Side-chain changes in a minibinder against a Clostridium MazG-like protein

The target is a MazG-like family protein from Clostridium, modelled with this sequence: MKKDNLNIMGDIKLIEEMKAQLLCIIGEFYLLLTKGSNVAKDAVLECISSAMIILYLLGEKLGYSYIQIDENTKEKIRIGILDDEEDKYGSSLNKLHSHLKDRV

The starting design is a minibinder of 91 residues: SWIRNVGEYYLKAAQHIEGIIDSGIPLSKETIEYLMALLEVILSSAEEYLAYLENGPDNSDEVKEIIALFKKTRDKAIELLDRLEEIRKAQ

A model of the two together, with the target as the first chain:
Amino acid sequence: MKKDNLNIMGDIKLIEEMKAQLLCIIGEFYLLLTKGSNVAKDAVLECISSAMIILYLLGEKLGYSYIQIDENTKEKIRIGILDDEEDKYGSSLNKLHSHLKDRV
Amino acid sequence: SWIRNVGEYYLKAAQHIEGIIDSGIPLSKETIEYLMALLEVILSSAEEYLAYLENGPDNSDEVKEIIALFKKTRDKAIELLDRLEEIRKAQ
């Protein structure tokens, strides 16, 4: 059913636009973090939110449901917790897993 | 139009990378190579859209503006790739 999730011409144009938009958001995120400015606090949050939105929409256009994206994300976090032998993330992966698990 | 939006996003992405370089903060080799990879995508995309638009039959003012946008994007990407290469060589 992959063909039903991709309107060939309309989806190609939108995917190309969102790919460019994602690079723009990533560039802005890098720039803001490079500056380390407190005045940019809201702008950092905007970049995080915008990237999340674009990734979900791209996933949908590529044939994944929002539920599939969420379940795969939670599974990757679970594996990351098991593989974090050097405690790189401390409690952060557990906090994120619990947050996503509690979401409706 | 969707093509105009592509051009505007790529130009803004290049301009964000310009801001990183202009910040003067030291860049690791890994960061330099990542930024250059992003600029190579921007450049390749701009060249593809320019070839499409310049070889097309549409000479409207709107298309001319979009061509100018992609030329600006291409030129910015080339400039920044050259600057990053100089920074990489200095390390």

The site is a helical stretch of the target, running from K13 to T34. One end is charged, with target K13, E16, E17 and K19. The middle has the small target residues A20, C24 and G27 alongside L23, Q21 and E28, and the far end presents target Y30, L31 and T34. The binder lays its first helix along this stretch, with further contacts from its loops and second helix.

All structures and effects described here come from computation, and none has been measured in an experiment. Mutations are always in the binder, and each mutant is compared with its parent, the best design up to that point.

The first mutant is Y10→V, in helix 1, where the tyrosine rests against target A20 and L23. Predicted binding is reduced. The mutant cannot be placed reliably on the target, so its contacts are unknown. Valine is hydrophobic but much shorter, and it probably cannot cover the nonpolar patch that the ring reaches.

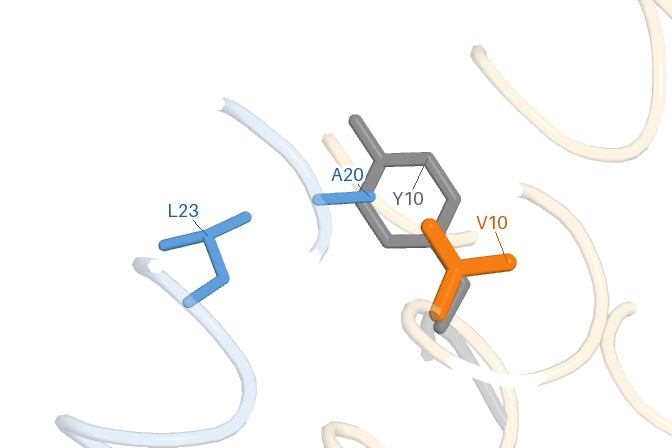
Y10→V is overlaid on the parent's pose near target A20 and L23, with the old side chain gray, the new one orange and target residues blue. Each close-up shows one of several predicted models, with close polar atoms joined by dashes; a bond that most other predictions lack is treated as absent in the text.

A13→F replaces a helix 1 alanine whose methyl group sits against target L23 and C24. This reduces predicted binding, and the model offers no dependable arrangement of the complex. A phenyl ring suits such nonpolar neighbours chemically, but the helices likely pass too close here to admit it.

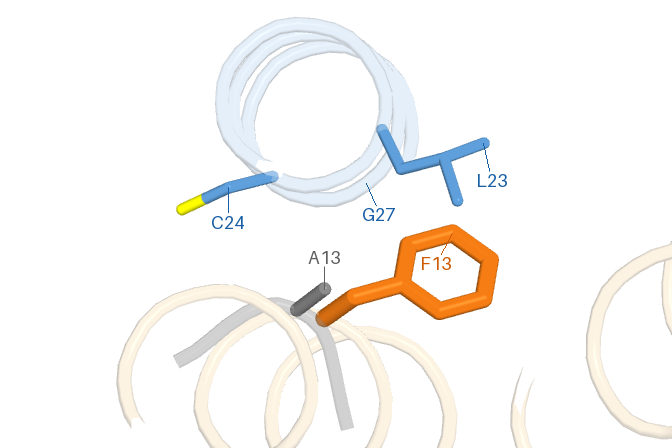
A13→F is shown with target L23, C24 and G27.

The same alanine, facing target L23 and C24, is next changed by A13→R. Predicted binding is greatly reduced, again without a trustworthy pose. Arginine plausibly adds a second problem to that of bulk, since a charge pressed against a nonpolar surface loses contact with water.

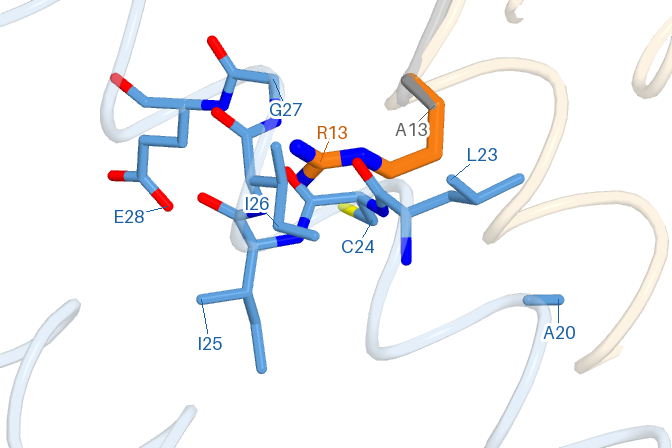
A13→R is overlaid on the parent's pose among target residues including A20, L23, C24 and G27.

H16→F alters the next turn of helix 1. The histidine lies against target C24, G27, E28 and L31, and hydrogen bonds to the backbone of target C24 and E28. Predicted binding is essentially unchanged, and the parent is kept. Phenylalanine touches the same residues without those hydrogen bonds, which suggests that a ring covering this surface can do about as well without them.

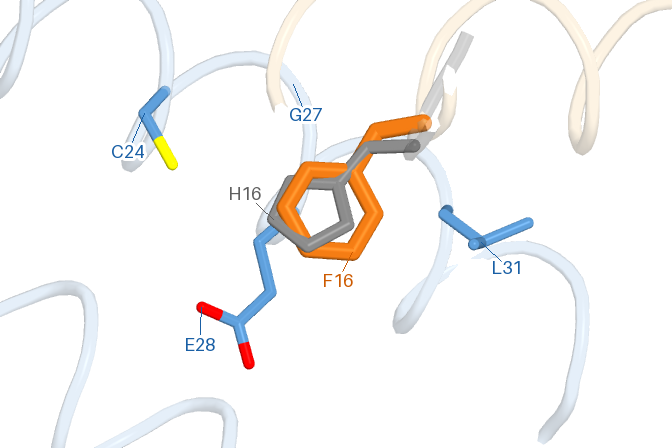
H16→F appears beside target C24, G27, E28 and L31.

A double mutant combines V6→H and Y10→V in helix 1, where V6 contacts target E17 and Y10 contacts target A20 and L23. The result is a large reduction in predicted binding, with no reliable placement. Because Y10→V alone costs less, the histidine appears to add harm in this background, though its effect alone is untested.

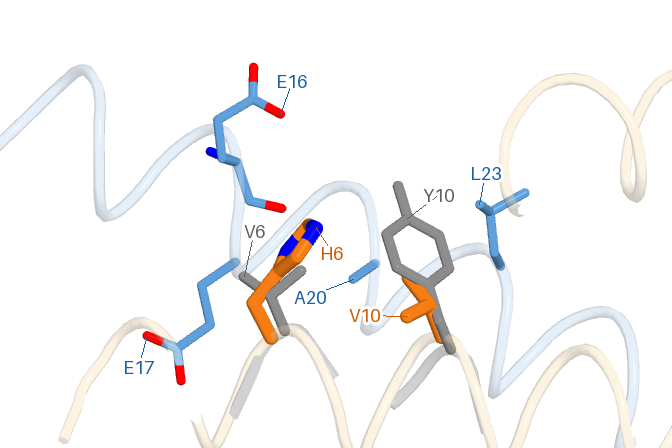
V6→H and Y10→V are shown with target E16, E17, A20 and L23.

Y10→G removes the whole side chain that lies on target A20 and L23. Predicted binding is sharply reduced, and the bound arrangement is uncertain. The order of tyrosine, then valine, then glycine fits a progressive loss of packing. Glycine's flexibility may also make the helix less stable.

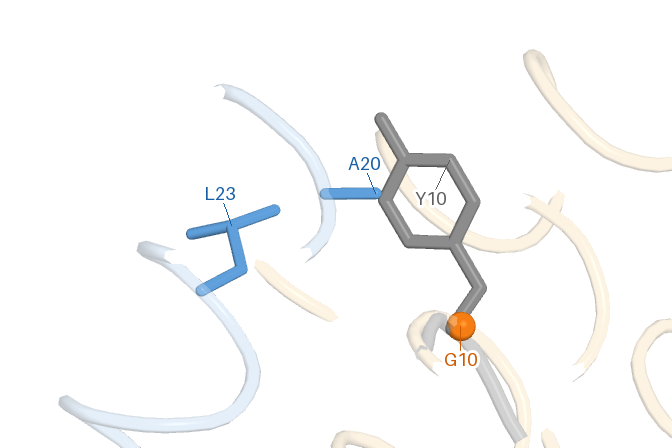
Y10→G is superimposed on the parent's pose beside target A20 and L23.

With A13→V, the alanine against target L23 and C24 gains two methyl groups. The mutation reduces predicted binding and leaves no convincing pose. Valine, phenylalanine and arginine differ in chemistry but are all larger than alanine, so lack of room is the simplest shared explanation.

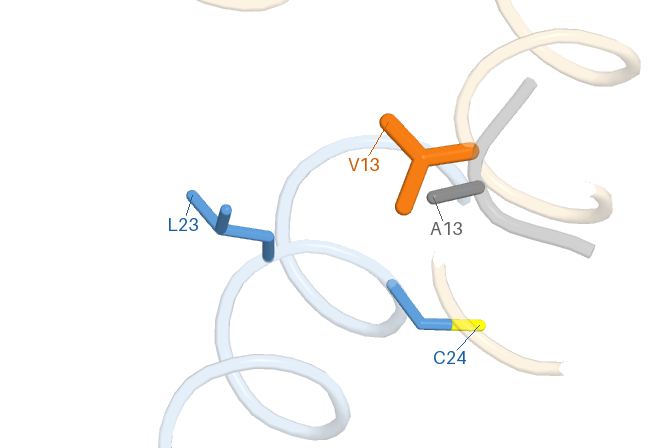
A13→V is drawn next to target L23 and C24.

H16→N puts a smaller polar residue in place of the histidine that spans target C24, G27, E28 and L31. Predicted binding stays about level, so the parent stands. Asparagine keeps the hydrogen bond to the backbone of target C24 and touches target G27 and E28, but no longer reaches target L31. Meanwhile binder V6 gains a contact with target E16, which may offset the loss.

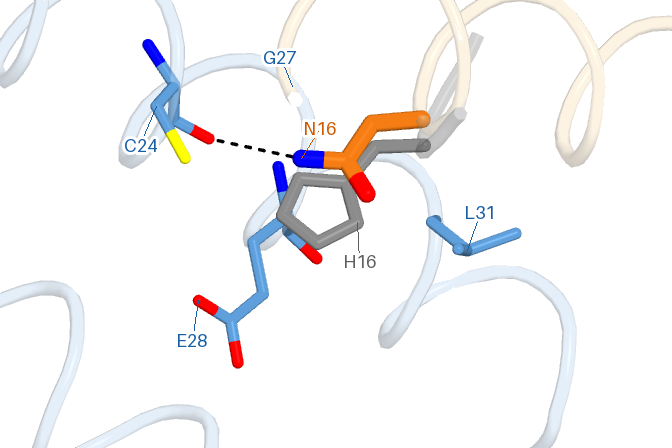
H16→N is shown with target C24, G27, E28 and L31.

V41→K changes a helix 2 valine that only grazes target L23. There is little change in predicted binding, and the mutation is not kept. The lysine lies near the like charge of target K19, and binder H16 loses its backbone hydrogen bonds. Both look unfavourable, so the contacts do not explain the neutral result.

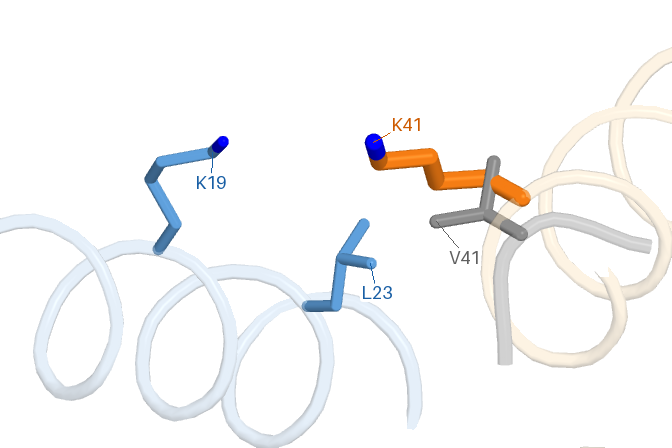
V41→K appears with target K19 and L23.

Also in helix 2, Y34→V replaces a tyrosine that leans on target Y30. Predicted binding is improved, and this mutant becomes the parent. Valine still touches target Y30, and binder I42 now meets target L23, while binder H16 loses its hydrogen bonds to the target backbone. The smaller side chain may let helix 2 settle more snugly against the target.

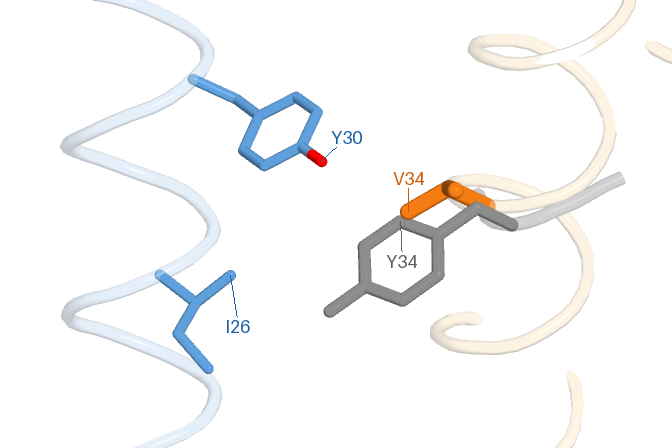
Y34→V is shown beside target I26 and Y30.

The next mutant pairs W2→E with Y49→R. In the parent, W2, in the opening loop, rests on target K13 and E16, and Y49, in helix 2, hydrogen bonds to target E16. Predicted binding is greatly reduced, and no pose can be trusted. On paper the new charges complement target K13 and E16, but exposed charge pairs may be a poor exchange for aromatic packing and a hydrogen bond. The loss cannot be assigned to either mutation alone.

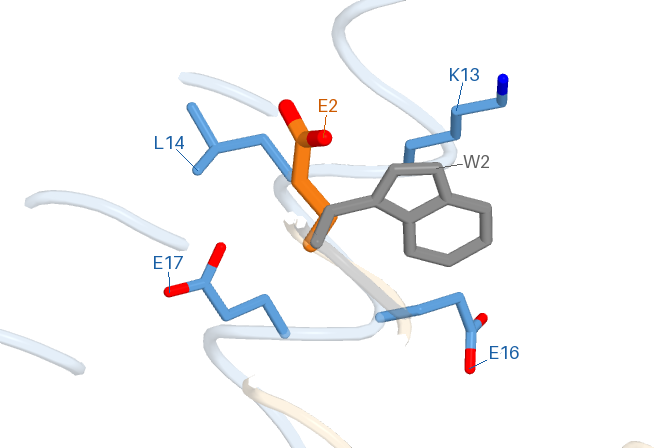
W2→E is drawn with target K13, L14, E16 and E17.

A13→G and I25→V together trim the alanine against target L23 and C24 and a loop isoleucine against target T34. The pair improves predicted binding, and both are carried forward. Glycine only brushes its target neighbours, while valine keeps the contact with target T34. A closer approach of the helices would fit the results for larger residues at position 13, but neither mutation is tested separately.

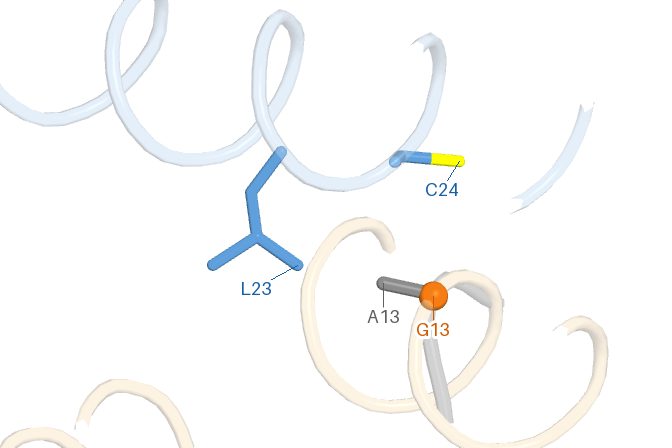
A13→G is shown with target L23 and C24.

W2→Y comes next, together with M36→K. The tryptophan contacts target K13 and E16, whereas the helix 2 methionine has no consistent contact with the target. Predicted binding is much the same, and neither mutation is retained. Tyrosine touches the same target residues as tryptophan, and the lysine stays out of the interface. One aromatic ring seems able to stand in for another at position 2.

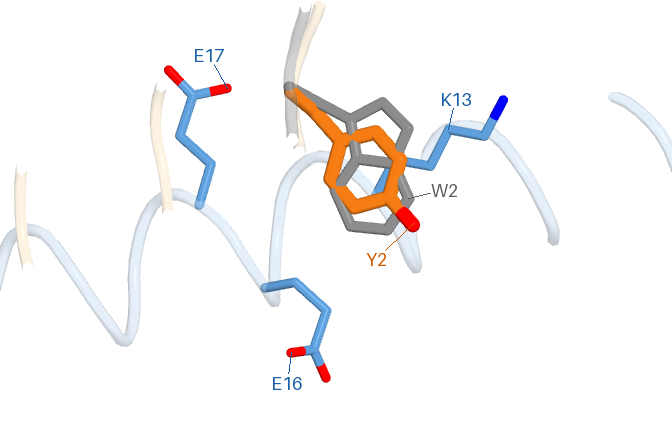
W2→Y appears beside target K13, E16 and E17.

H16→N is now made in the current parent, whose histidine lies against target C24, G27, E28 and L31 without the earlier hydrogen bonds. Predicted binding is reduced. Asparagine bonds to the backbone of target C24 and touches target G27 and E28, but gives up packing against target C24 and L31. This time binder V6 gains no contact, and the ring's coverage may matter more in the altered interface. A mutation that is neutral in one parent need not be neutral in another.

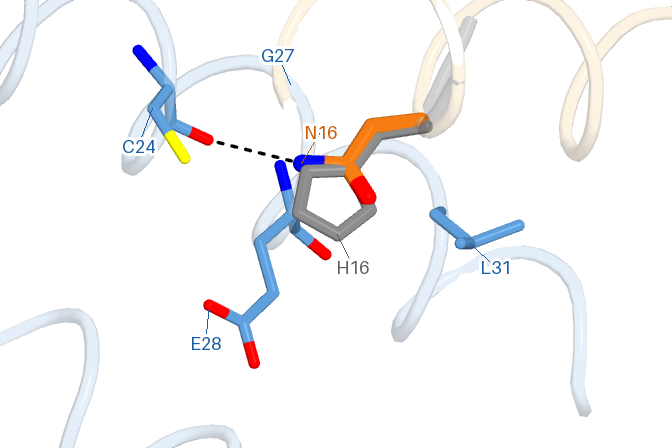
H16→N is drawn among target C24, G27, E28 and L31.

I42→V shortens a helix 2 residue that touches target L23. Predicted binding hardly moves, and the parent is retained. Valine still reaches target L23, which probably explains the tolerance, although binder I20 loses a contact with target T34.

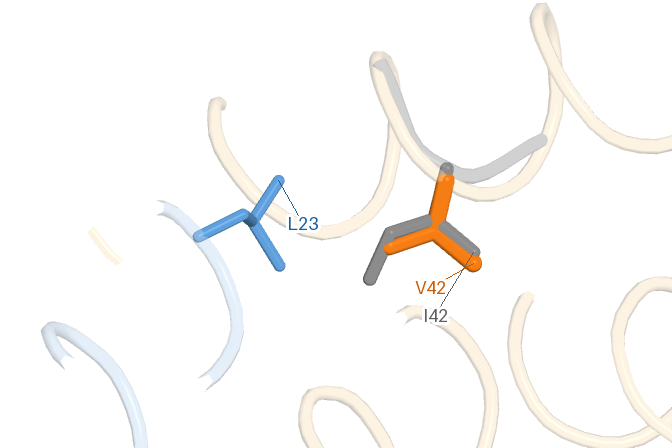
I42→V is shown next to target L23.

I20→V makes the same shortening in helix 1, where the isoleucine sits among target Y30, L31 and T34. Here predicted binding is improved, making this the new parent. Valine keeps all those neighbours, and binder S23 comes into contact with target T34. Removing one carbon plausibly lets this end of the helix lie closer while preserving its hydrophobic packing.

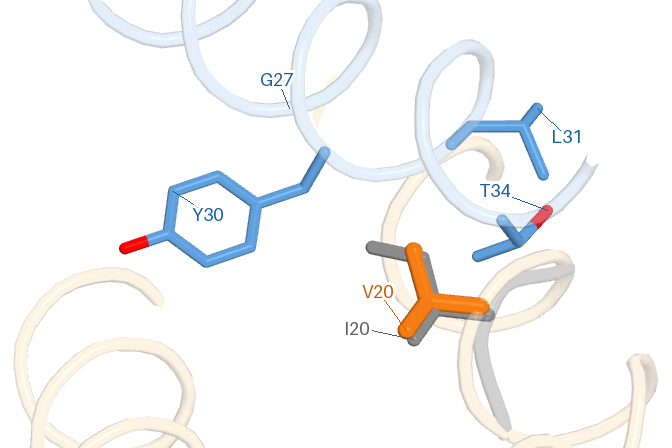
I20→V appears with target G27, Y30, L31 and T34.

E48→R reverses the charge of a helix 2 residue that has no lasting contact with the target. Predicted binding is effectively unchanged, and the glutamate stays. The arginine does form a salt bridge with target E16. Such a bridge may yield little because water competes for both charges and a long side chain must give up mobility.

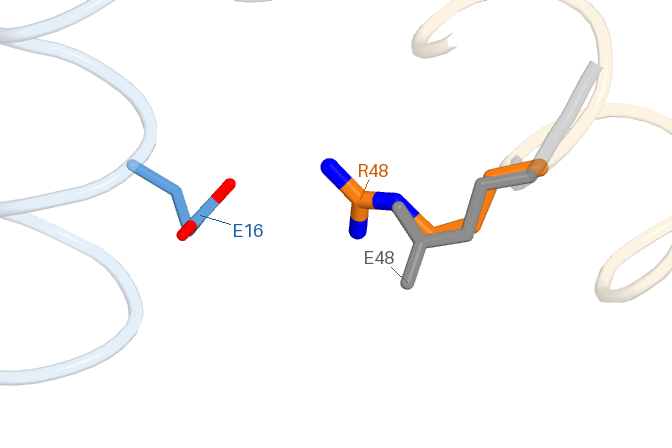
E48→R is shown with target E16.

V41→I enlarges a helix 2 valine that, in this parent, rests against target L23. Predicted binding remains about the same, so the valine is kept. Isoleucine meets the same leucine, and its extra carbon apparently adds little.

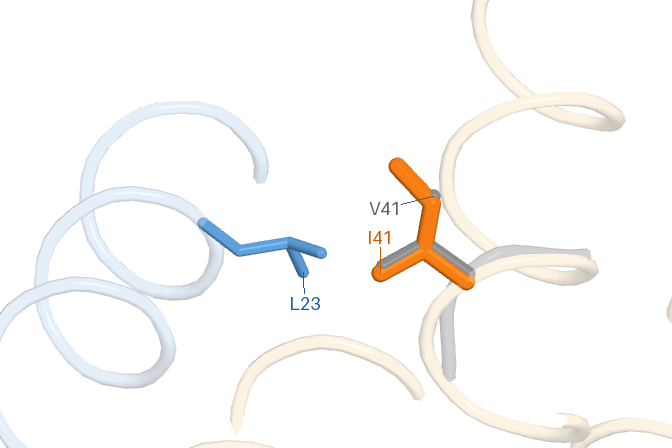
V41→I is drawn beside target L23.

The best design overall carries A13→G, I20→V, I25→V and Y34→V. Its predicted binding is greatly improved over the start, and its interface is modelled with confidence. Its sequence is: SWIRNVGEYYLKGAQHIEGVIDSGVPLSKETIEVLMALLEVILSSAEEYLAYLENGPDNSDEVKEIIALFKKTRDKAIELLDRLEEIRKAQ

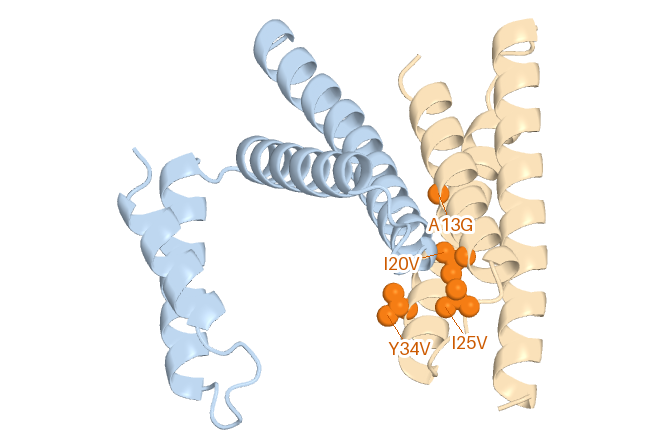
The whole final complex has the target in pale blue and the binder in pale orange, with side chains that differ from the start as orange spheres.

The predictions favor a binder whose first helix fits closely along the target. In the middle of the site, they call for a large side chain such as tyrosine at binder position 10, covering target A20 and L23, and for glycine or alanine at position 13. Position 16 is best left with a ring over target C24, G27 and E28. Binder N5, V6, Y9 and K12 also line this face, contacting target E17 through C24, though none is varied alone.

Around target Y30, L31 and T34, compact hydrophobic residues are favored: valine at binder positions 20 and 34, and possibly at 25, where it is tested only together with glycine 13. Binder L38, V41 and I42 gather around target L23, with either valine or isoleucine serving at 41 and 42. At the charged end, the predictions support keeping an aromatic residue at binder position 2 along with the hydrogen bond from binder Y49 to target E16.

They argue against shrinking position 10, going beyond alanine at position 13, or replacing both aromatic residues at 2 and 49 with charges. An added salt bridge brings no clear gain, and close shape fit appears to count most for predicted binding at this site.